The binder, a nanobody, covered a surface of a SpoVT-AbrB domain-containing protein from Thalassobacillus where strands, neighbouring loops and one side of a helix meet. Nonpolar side chains lie among charged and polar ones there. All structures and binding effects described here were computed rather than measured and, however plausible, remain predictions.

Target sequence: MELEKYRSRQLPKHPVIYMPVKWCRVFGINIGEEVDITCDKRNIFIERANPDSIYNKRYVTEKNAINIPKEIKEELGIEPYQLYSLYIDKKNERFIISLGHLEEPVFN

Starting nanobody: QLQLVESGGGLVQAGGSMRLSCAASGTTIGNASGWHRQAPGKQRELVAKIFGSSTDYDDSVKGRFTISRDNTKNTVYLQMNSLKVEDTAVYYCAAVSLSGAYGQYWGQGTQVTVSS

In silico complex, binder last:
Amino acid sequence: MELEKYRSRQLPKHPVIYMPVKWCRVFGINIGEEVDITCDKRNIFIERANPDSIYNKRYVTEKNAINIPKEIKEELGIEPYQLYSLYIDKKNERFIISLGHLEEPVFN
Amino acid sequence: QLQLVESGGGLVQAGGSMRLSCAASGTTIGNASGWHRQAPGKQRELVAKIFGSSTDYDDSVKGRFTISRDNTKNTVYLQMNSLKVEDTAVYYCAAVSLSGAYGQYWGQGTQVTVSS
């Protein structure tokens, strides 16, 4: 069982993603450091930064949150109060944000 | 799998220009791609990246290099102007597949040599 659904919510009006503190600790994601953030057609992926990657990087705020890059908001058509589900991908040590009312991430 | 092949490298005089191409095959390039370079005896470094319409550059190349992509040709470009001897390196293309779920892929690299 690789994916664990952690929460389903609406994004705030100014879209930030709050990450679970427990899993940030497990994945080595720390306040004041960068994470890699990217997307496919319907999911956002957040993981510990790799300096050799071409992914967008965002700092983790003091509230254990990251701002969604403008280019990802545009790519996914993210609207204020967008519904999302956050999944823990233990195998790949990352968070997956599935947009809309989908119950599980769909990779295509 | 996504396969990347760089071309367009070679010898160029300082102050000159060169355009690198990165042709992708196997699948379509996703929303992120970029160029890295590695000079002799140095670590590989990110030079330029593009995500959708958003671009970002290392400070050492800002204003001189331009990354672009042509989705109809599944190709990423690096236009390099006002070349300096310190730009001499092997340039590597990097990209993700359309899915984005499988991480990034690398090309084999193309040598750029800038002579004074």

Residues are numbered sequentially along each chain, not by an antibody scheme. Each design was made by mutating the best binder so far, called the template, and was compared with it.

## Design 1

The variant with asparagine 31 to leucine, glycine 100 to asparagine and tyrosine 102 to serine showed better predicted binding and became the template. In CDR1, Asn31 had hydrogen-bonded to the backbone of target Cys39, whereas Leu31 nestled against target Cys39, Glu71, Ile72 and Glu75. The two new CDR3 residues only grazed the target. Nonpolar packing by leucine may have helped, but no mutation was isolated, and the binder also shifted, losing the salt bridge from its Arg44 to target Asp52.

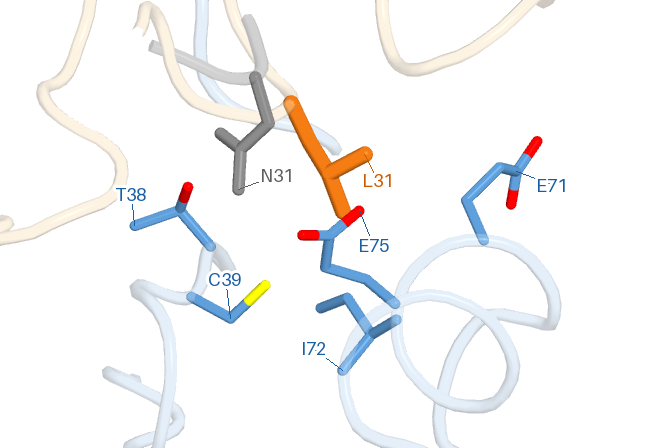
Asparagine 31 to leucine (old side chain gray, new orange), with target Cys39, Glu71, Ile72 and Glu75 (blue). These views use one predicted model apiece and draw its polar contacts as dashes; a bond that most other predictions lack is treated as absent in the text.

## Design 2

Once leucine 98 to asparagine was in the sequence, predicted affinity was about the same, and the template was kept. This CDR3 residue lost contact with target Glu75 but retained its packing and backbone-to-backbone hydrogen bond with target Lys41, suggesting that the side chain mattered little.

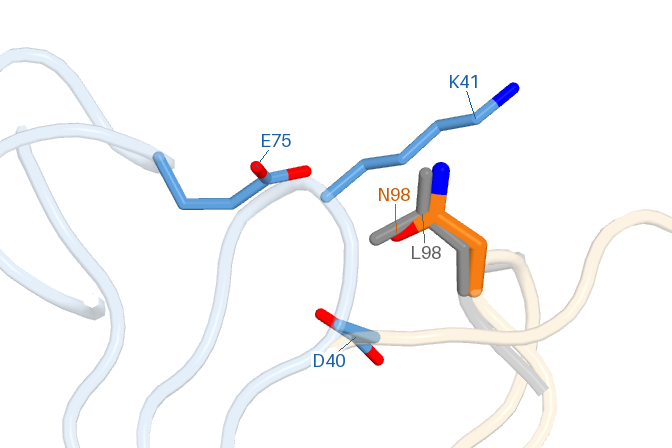
Leucine 98 to asparagine, with target Asp40, Lys41 and Glu75.

## Design 3

When the binder took on alanine 101 to serine, the computed result was essentially no change in binding, so alanine stayed. Both CDR3 residues rested against target Phe45. A hydrogen bond from the binder's backbone to target Arg94 disappeared at no evident cost.

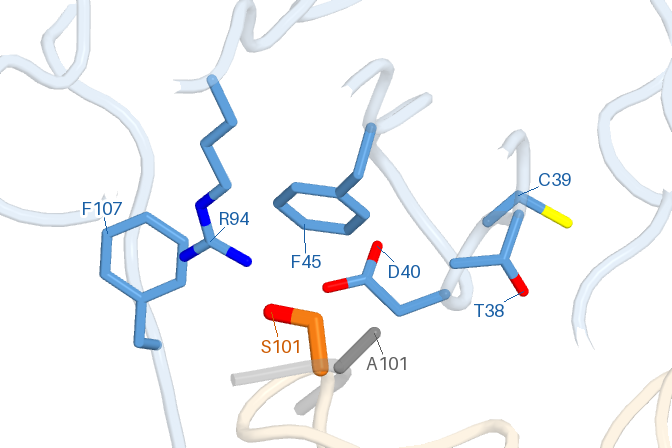
Alanine 101 to serine, with target Phe45 and Arg94.

## Design 4

Versus the template, the variant with alanine 101 to glutamine and glutamine 104 to threonine was predicted to be the stronger binder, and it was carried forward. Gln101 left target Phe45 and Arg94 to lie against target Cys39, whose backbone now hydrogen-bonded with those of binder Gln101 and Ser102. Also in CDR3, Thr104 hydrogen-bonded to target Tyr55, where Gln104 had used its backbone and also touched target Ile54. The strand-like backbone pairing may explain the pair's gain.

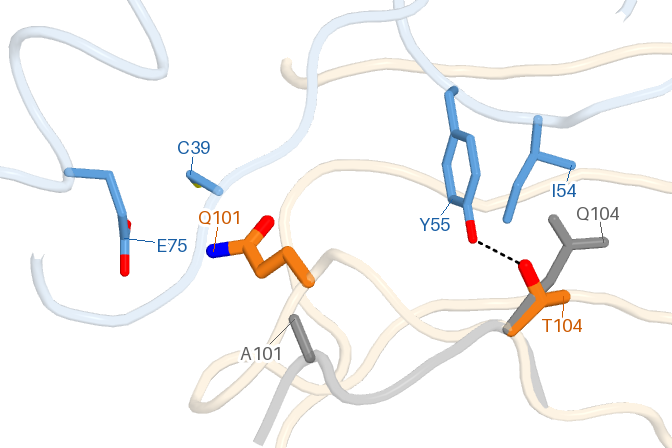
Alanine 101 to glutamine and glutamine 104 to threonine, with target Cys39, Ile54 and Tyr55, the old binder overlaid on the new pose.

## Design 5

Alanine 95 to glutamate with serine 102 to glutamate made the nanobody a much looser predicted binder than the template, and both were discarded. Ala95 had grazed target Ile54, while Ser102 had engaged target Cys39, Phe45 and Tyr55. The variant could not be placed reliably. Two carboxylates were perhaps costly to bury among such uncharged neighbours.

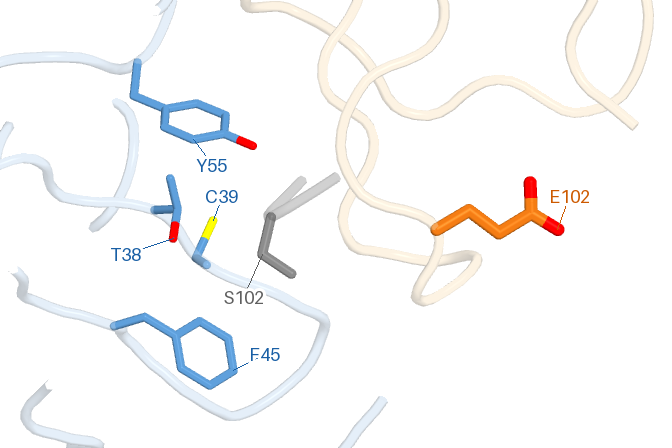
Serine 102 to glutamate, overlaid on the template's pose, with target Cys39, Phe45 and Tyr55.

## Design 6

The variant with serine 33 to alanine and glutamine 101 to histidine showed better modelled binding and replaced the template. Position 33 only brushed target Ile54, before and after. His101 exchanged target Cys39 for Thr38, Asp40, Phe45 and Tyr55, and its backbone hydrogen-bonded to that aspartate. A flat ring suits aromatic neighbours and may have outweighed the hydrogen bonds lost by binder Ser102, although neither mutation was tested alone.

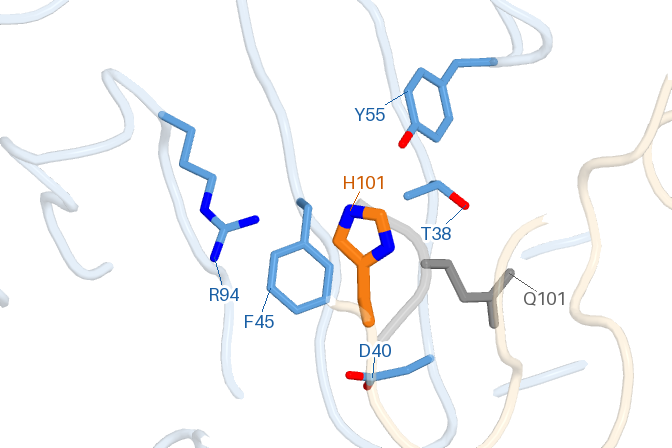
Glutamine 101 to histidine, with target Thr38, Asp40, Phe45 and Tyr55, the old binder overlaid on the new pose.

## Design 7

Once leucine 31 to isoleucine was in the sequence, predicted affinity was higher, and this design became the template. Ile31 kept leucine's contacts with target Cys39, Glu71 and Ile72 and added Glu75. Elsewhere, binder Phe51 gained target Thr38 and Tyr55, while a few other contacts lapsed. Because the two side chains are equal in size, shape probably decided the fit against the helix.

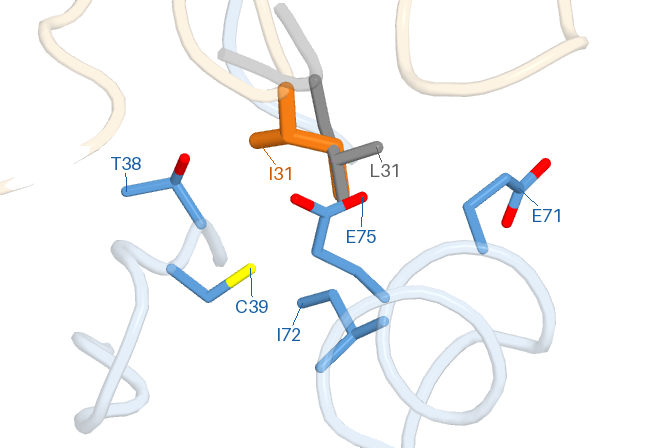
Leucine 31 to isoleucine, with target Cys39, Glu71, Ile72 and Glu75.

## Design 8

When the binder took on glycine 52 to asparagine and threonine 104 to leucine, the result was a large predicted loss of binding, and neither was retained. No dependable complex emerged. Leucine lacks the hydroxyl that Thr104 offered target Tyr55, and Gly52, which skimmed target Glu71, may have given CDR2 needed flexibility.

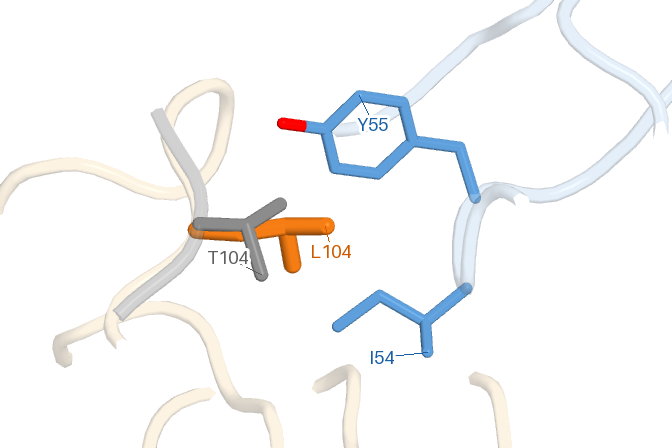
Threonine 104 to leucine, overlaid on the template's pose, with target Ile54 and Tyr55.

## Design 9

Versus the template, the variant with alanine 32 to arginine and threonine 104 to isoleucine was computed to be much the weaker binder and was dropped. Its placement was uncertain. A long, charged arginine may not fit where Ala32 met target Ile54, and isoleucine keeps threonine's branching without its ability to hydrogen-bond to target Tyr55.

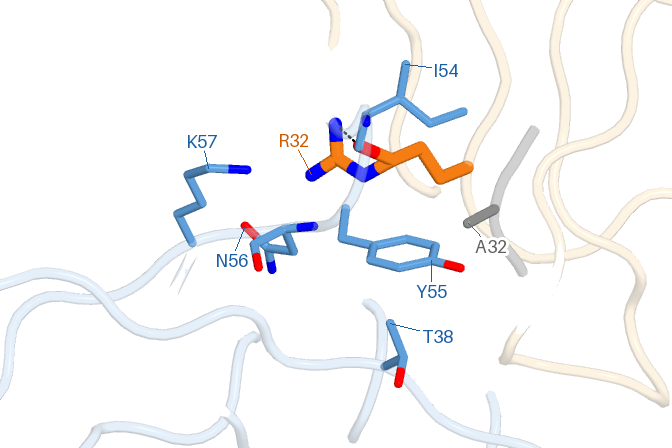
Alanine 32 to arginine, with target Ile54, Tyr55, Asn56 and Lys57.

## Design 10

Phenylalanine 51 to arginine with serine 99 to asparagine was predicted to make the binder far looser, so the template stood. In CDR2, Phe51 had bridged target Thr38, Tyr55, Asn56, Glu71 and Ile72, whereas Ser99 had scarcely reached the target. Replacing that ring with a charge seemed the likelier cause, but there was no reliable structure to inspect.

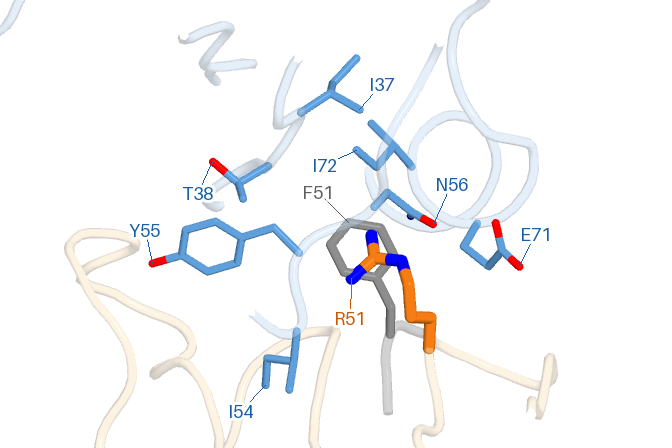
Phenylalanine 51 to arginine, with target Thr38, Tyr55, Asn56, Glu71 and Ile72.

## Design 11

The variant with alanine 32 to methionine and glycine 34 to threonine showed much poorer predicted binding and was rejected. Met32 reached beyond target Ile54 to Tyr55 and Asn56, and Thr34 pressed on the isoleucine that glycine had only grazed. However, binder His36 and Lys49 lost their hydrogen bonds to the backbones of target Asp52 and Tyr55, respectively. The added bulk may have propped the surfaces apart.

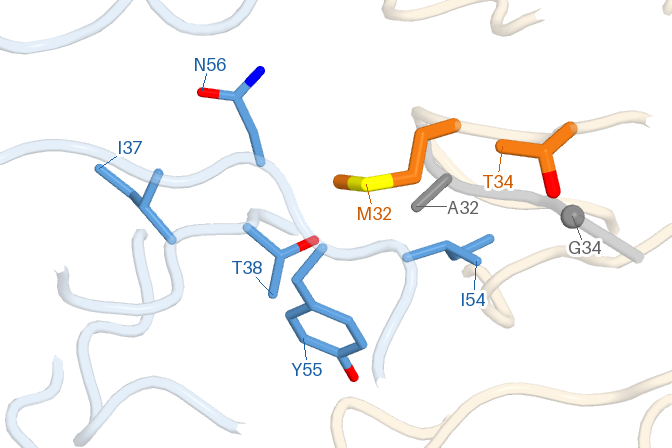
Alanine 32 to methionine and glycine 34 to threonine, with target Ile54, Tyr55 and Asn56.

## Design 12

Once lysine 49 to alanine and asparagine 100 to arginine were in the sequence, expected affinity was lower, and the template was kept. Ala49 still touched target Ile54 and removed a like-charge approach to target Lys57, but lost the hydrogen bond to the target's Tyr55 backbone. Arg100 engaged target Val106, Phe107 and Asn108, a tail that asparagine had only brushed. These gains apparently did not repay the lost bond.

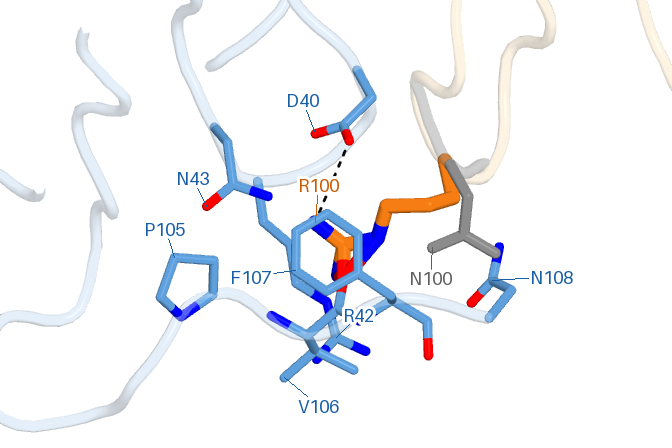
Asparagine 100 to arginine, with target Val106, Phe107 and Asn108.

## Design 13

When the binder took on alanine 32 to valine, the modelled result was a large loss of binding, so alanine remained. Val32 touched target Tyr55 as well as Ile54, but the binder moved and its Ile31 came away from target Cys39, Glu71 and Ile72. Even a modest enlargement here seemed enough to unseat neighbouring contacts.

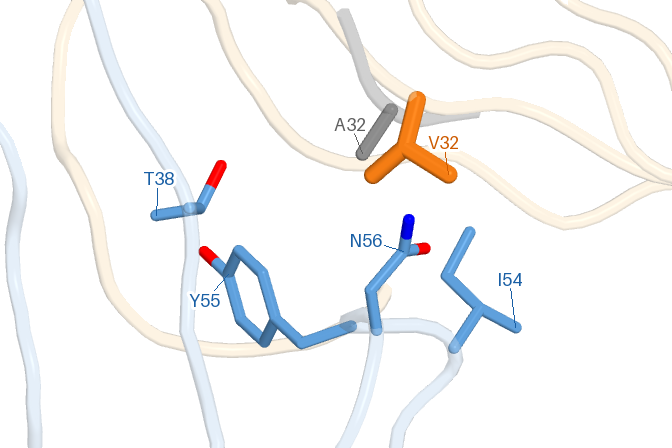
Alanine 32 to valine, with target Ile54 and Tyr55.

## Design 14

Versus the template, the isoleucine 31 to asparagine variant was predicted to be by far the weaker binder and was set aside. Restoring the starting residue left no well-defined complex. A polar amide was probably a poor substitute for hydrocarbon against target Cys39 and Ile72.

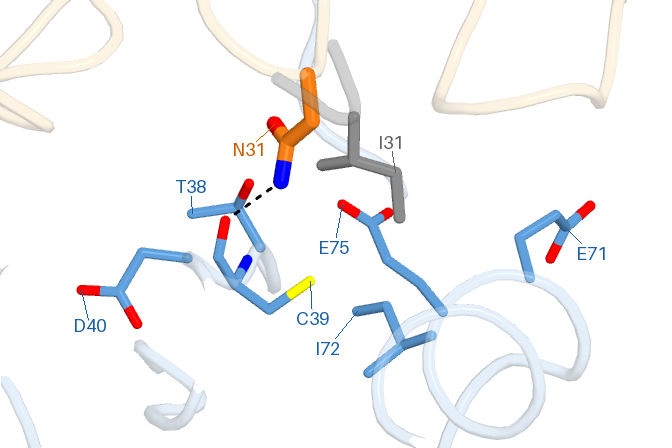
Isoleucine 31 to asparagine, with target Cys39, Glu71, Ile72 and Glu75.

## Design 15

Isoleucine 31 to asparagine with histidine 101 to alanine gave a far looser predicted binder, which was not adopted. The pair removed both the nonpolar group facing the target's helix and the ring beside target Phe45 and Tyr55, and no pose was trustworthy. Since Asn31 alone was so damaging, alanine's share could not be judged.

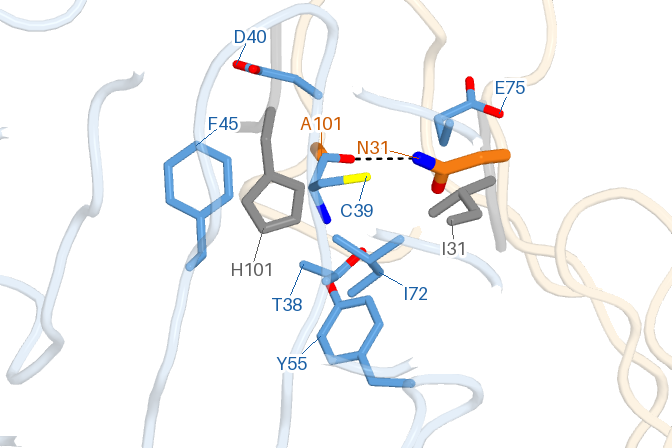
Histidine 101 to alanine and isoleucine 31 to asparagine, with target Cys39, Phe45, Tyr55 and Ile72.

## Design 16

The lysine 49 to aspartate variant showed much poorer computed binding and was discarded. An acid might have attracted target Lys57, yet the binder found no convincing position. Aspartate, like alanine, is short and cannot donate lysine's hydrogen bond to the backbone of target Tyr55, which probably mattered more than charge matching.

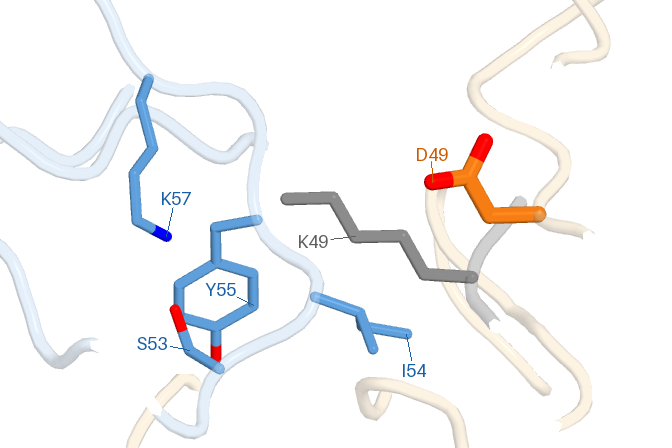
Lysine 49 to aspartate, with target Ile54, Tyr55 and Lys57.

## Design 17

Once isoleucine 31 to tyrosine, valine 96 to threonine and histidine 101 to glutamine were in the sequence, predicted affinity was far lower, and none was kept. Tyrosine may have crowded the target's helix, while the other mutations altered two residues that had lain against target Tyr55. The complex was poorly defined, and the effects could not be separated.

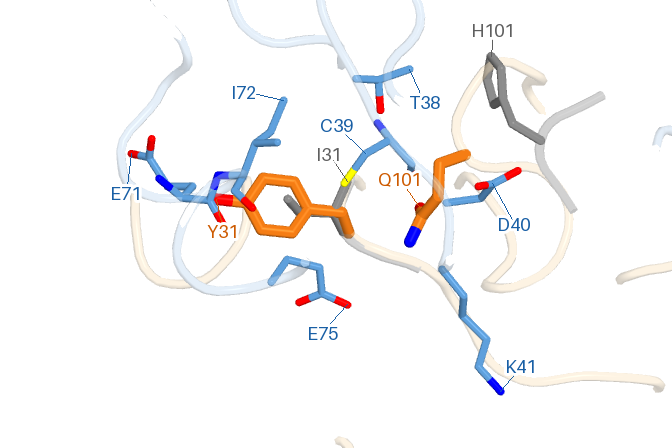
Histidine 101 to glutamine and isoleucine 31 to tyrosine, overlaid on the template's pose, with target Cys39, Asp40, Glu71 and Ile72.

## Design 18

When the binder took on phenylalanine 51 to valine and serine 97 to glycine, the predicted result was a loss of binding, leaving the template in place. Val51 held target Asn56 and Glu71 but no longer reached Thr38, Tyr55 or Ile72, and Gly97 lost a marginal contact with target Asp40. Reduced packing was a plausible cause, though a more flexible CDR3 may have contributed.

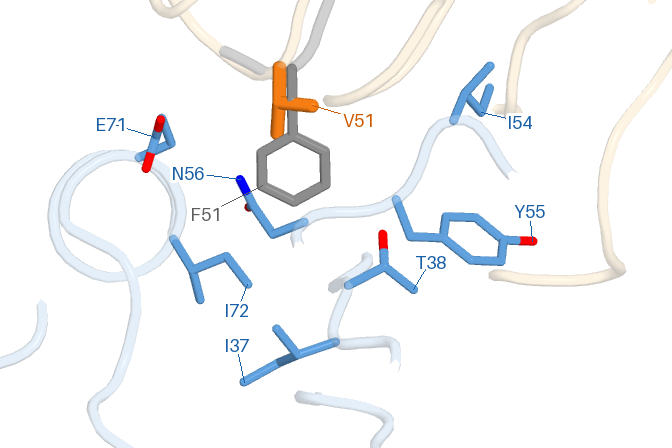
Phenylalanine 51 to valine, with target Thr38, Tyr55, Asn56, Glu71 and Ile72.

## Final design and target preferences

Design 7 was the best overall, with far better predicted binding than the start. It differed by carrying Ile31, Ala33, Asn100, His101, Ser102 and Thr104.

Final nanobody: QLQLVESGGGLVQAGGSMRLSCAASGTTIGIAAGWHRQAPGKQRELVAKIFGSSTDYDDSVKGRFTISRDNTKNTVYLQMNSLKVEDTAVYYCAAVSLSNHSGTYWGQGTQVTVSS

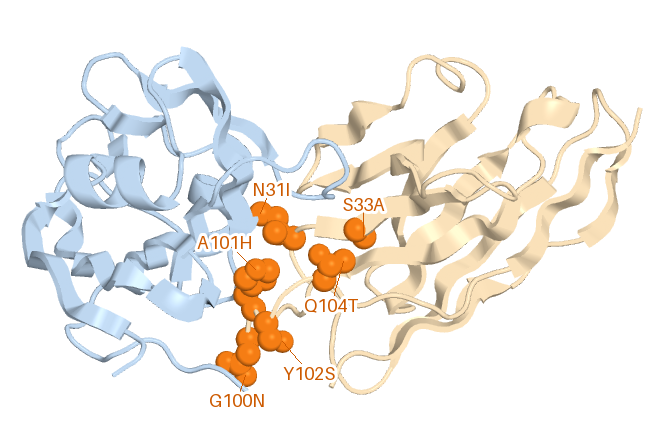
The final complex, with the target pale blue, the binder pale orange and side chains that differ from the start as orange spheres.

The predictions favored an aliphatic residue at binder position 31, preferably isoleucine, against target Cys39 and Ile72. They also favored a small alanine at 32 against target Ile54, and a lysine at 49 bonding to the backbone of target Tyr55 despite the nearby positive charge. Combined mutations pointed, less directly, to phenylalanine at 51, histidine at 101 and a hydrogen-bonding threonine at 104, all gathered around target Tyr55. Binder position 98, anchored through its backbone, tolerated a polar replacement.

The predictions disfavored asparagine at binder position 31, added bulk at 32 and an acid at 49. With less certainty, they argued against losing the ring at 51, acids at 95 and 102, and purely nonpolar side chains at 104. Extra contacts did not pay when they unseated Ile31 or broke the binder's hydrogen bonds to the target loop from Asp52 to Tyr55.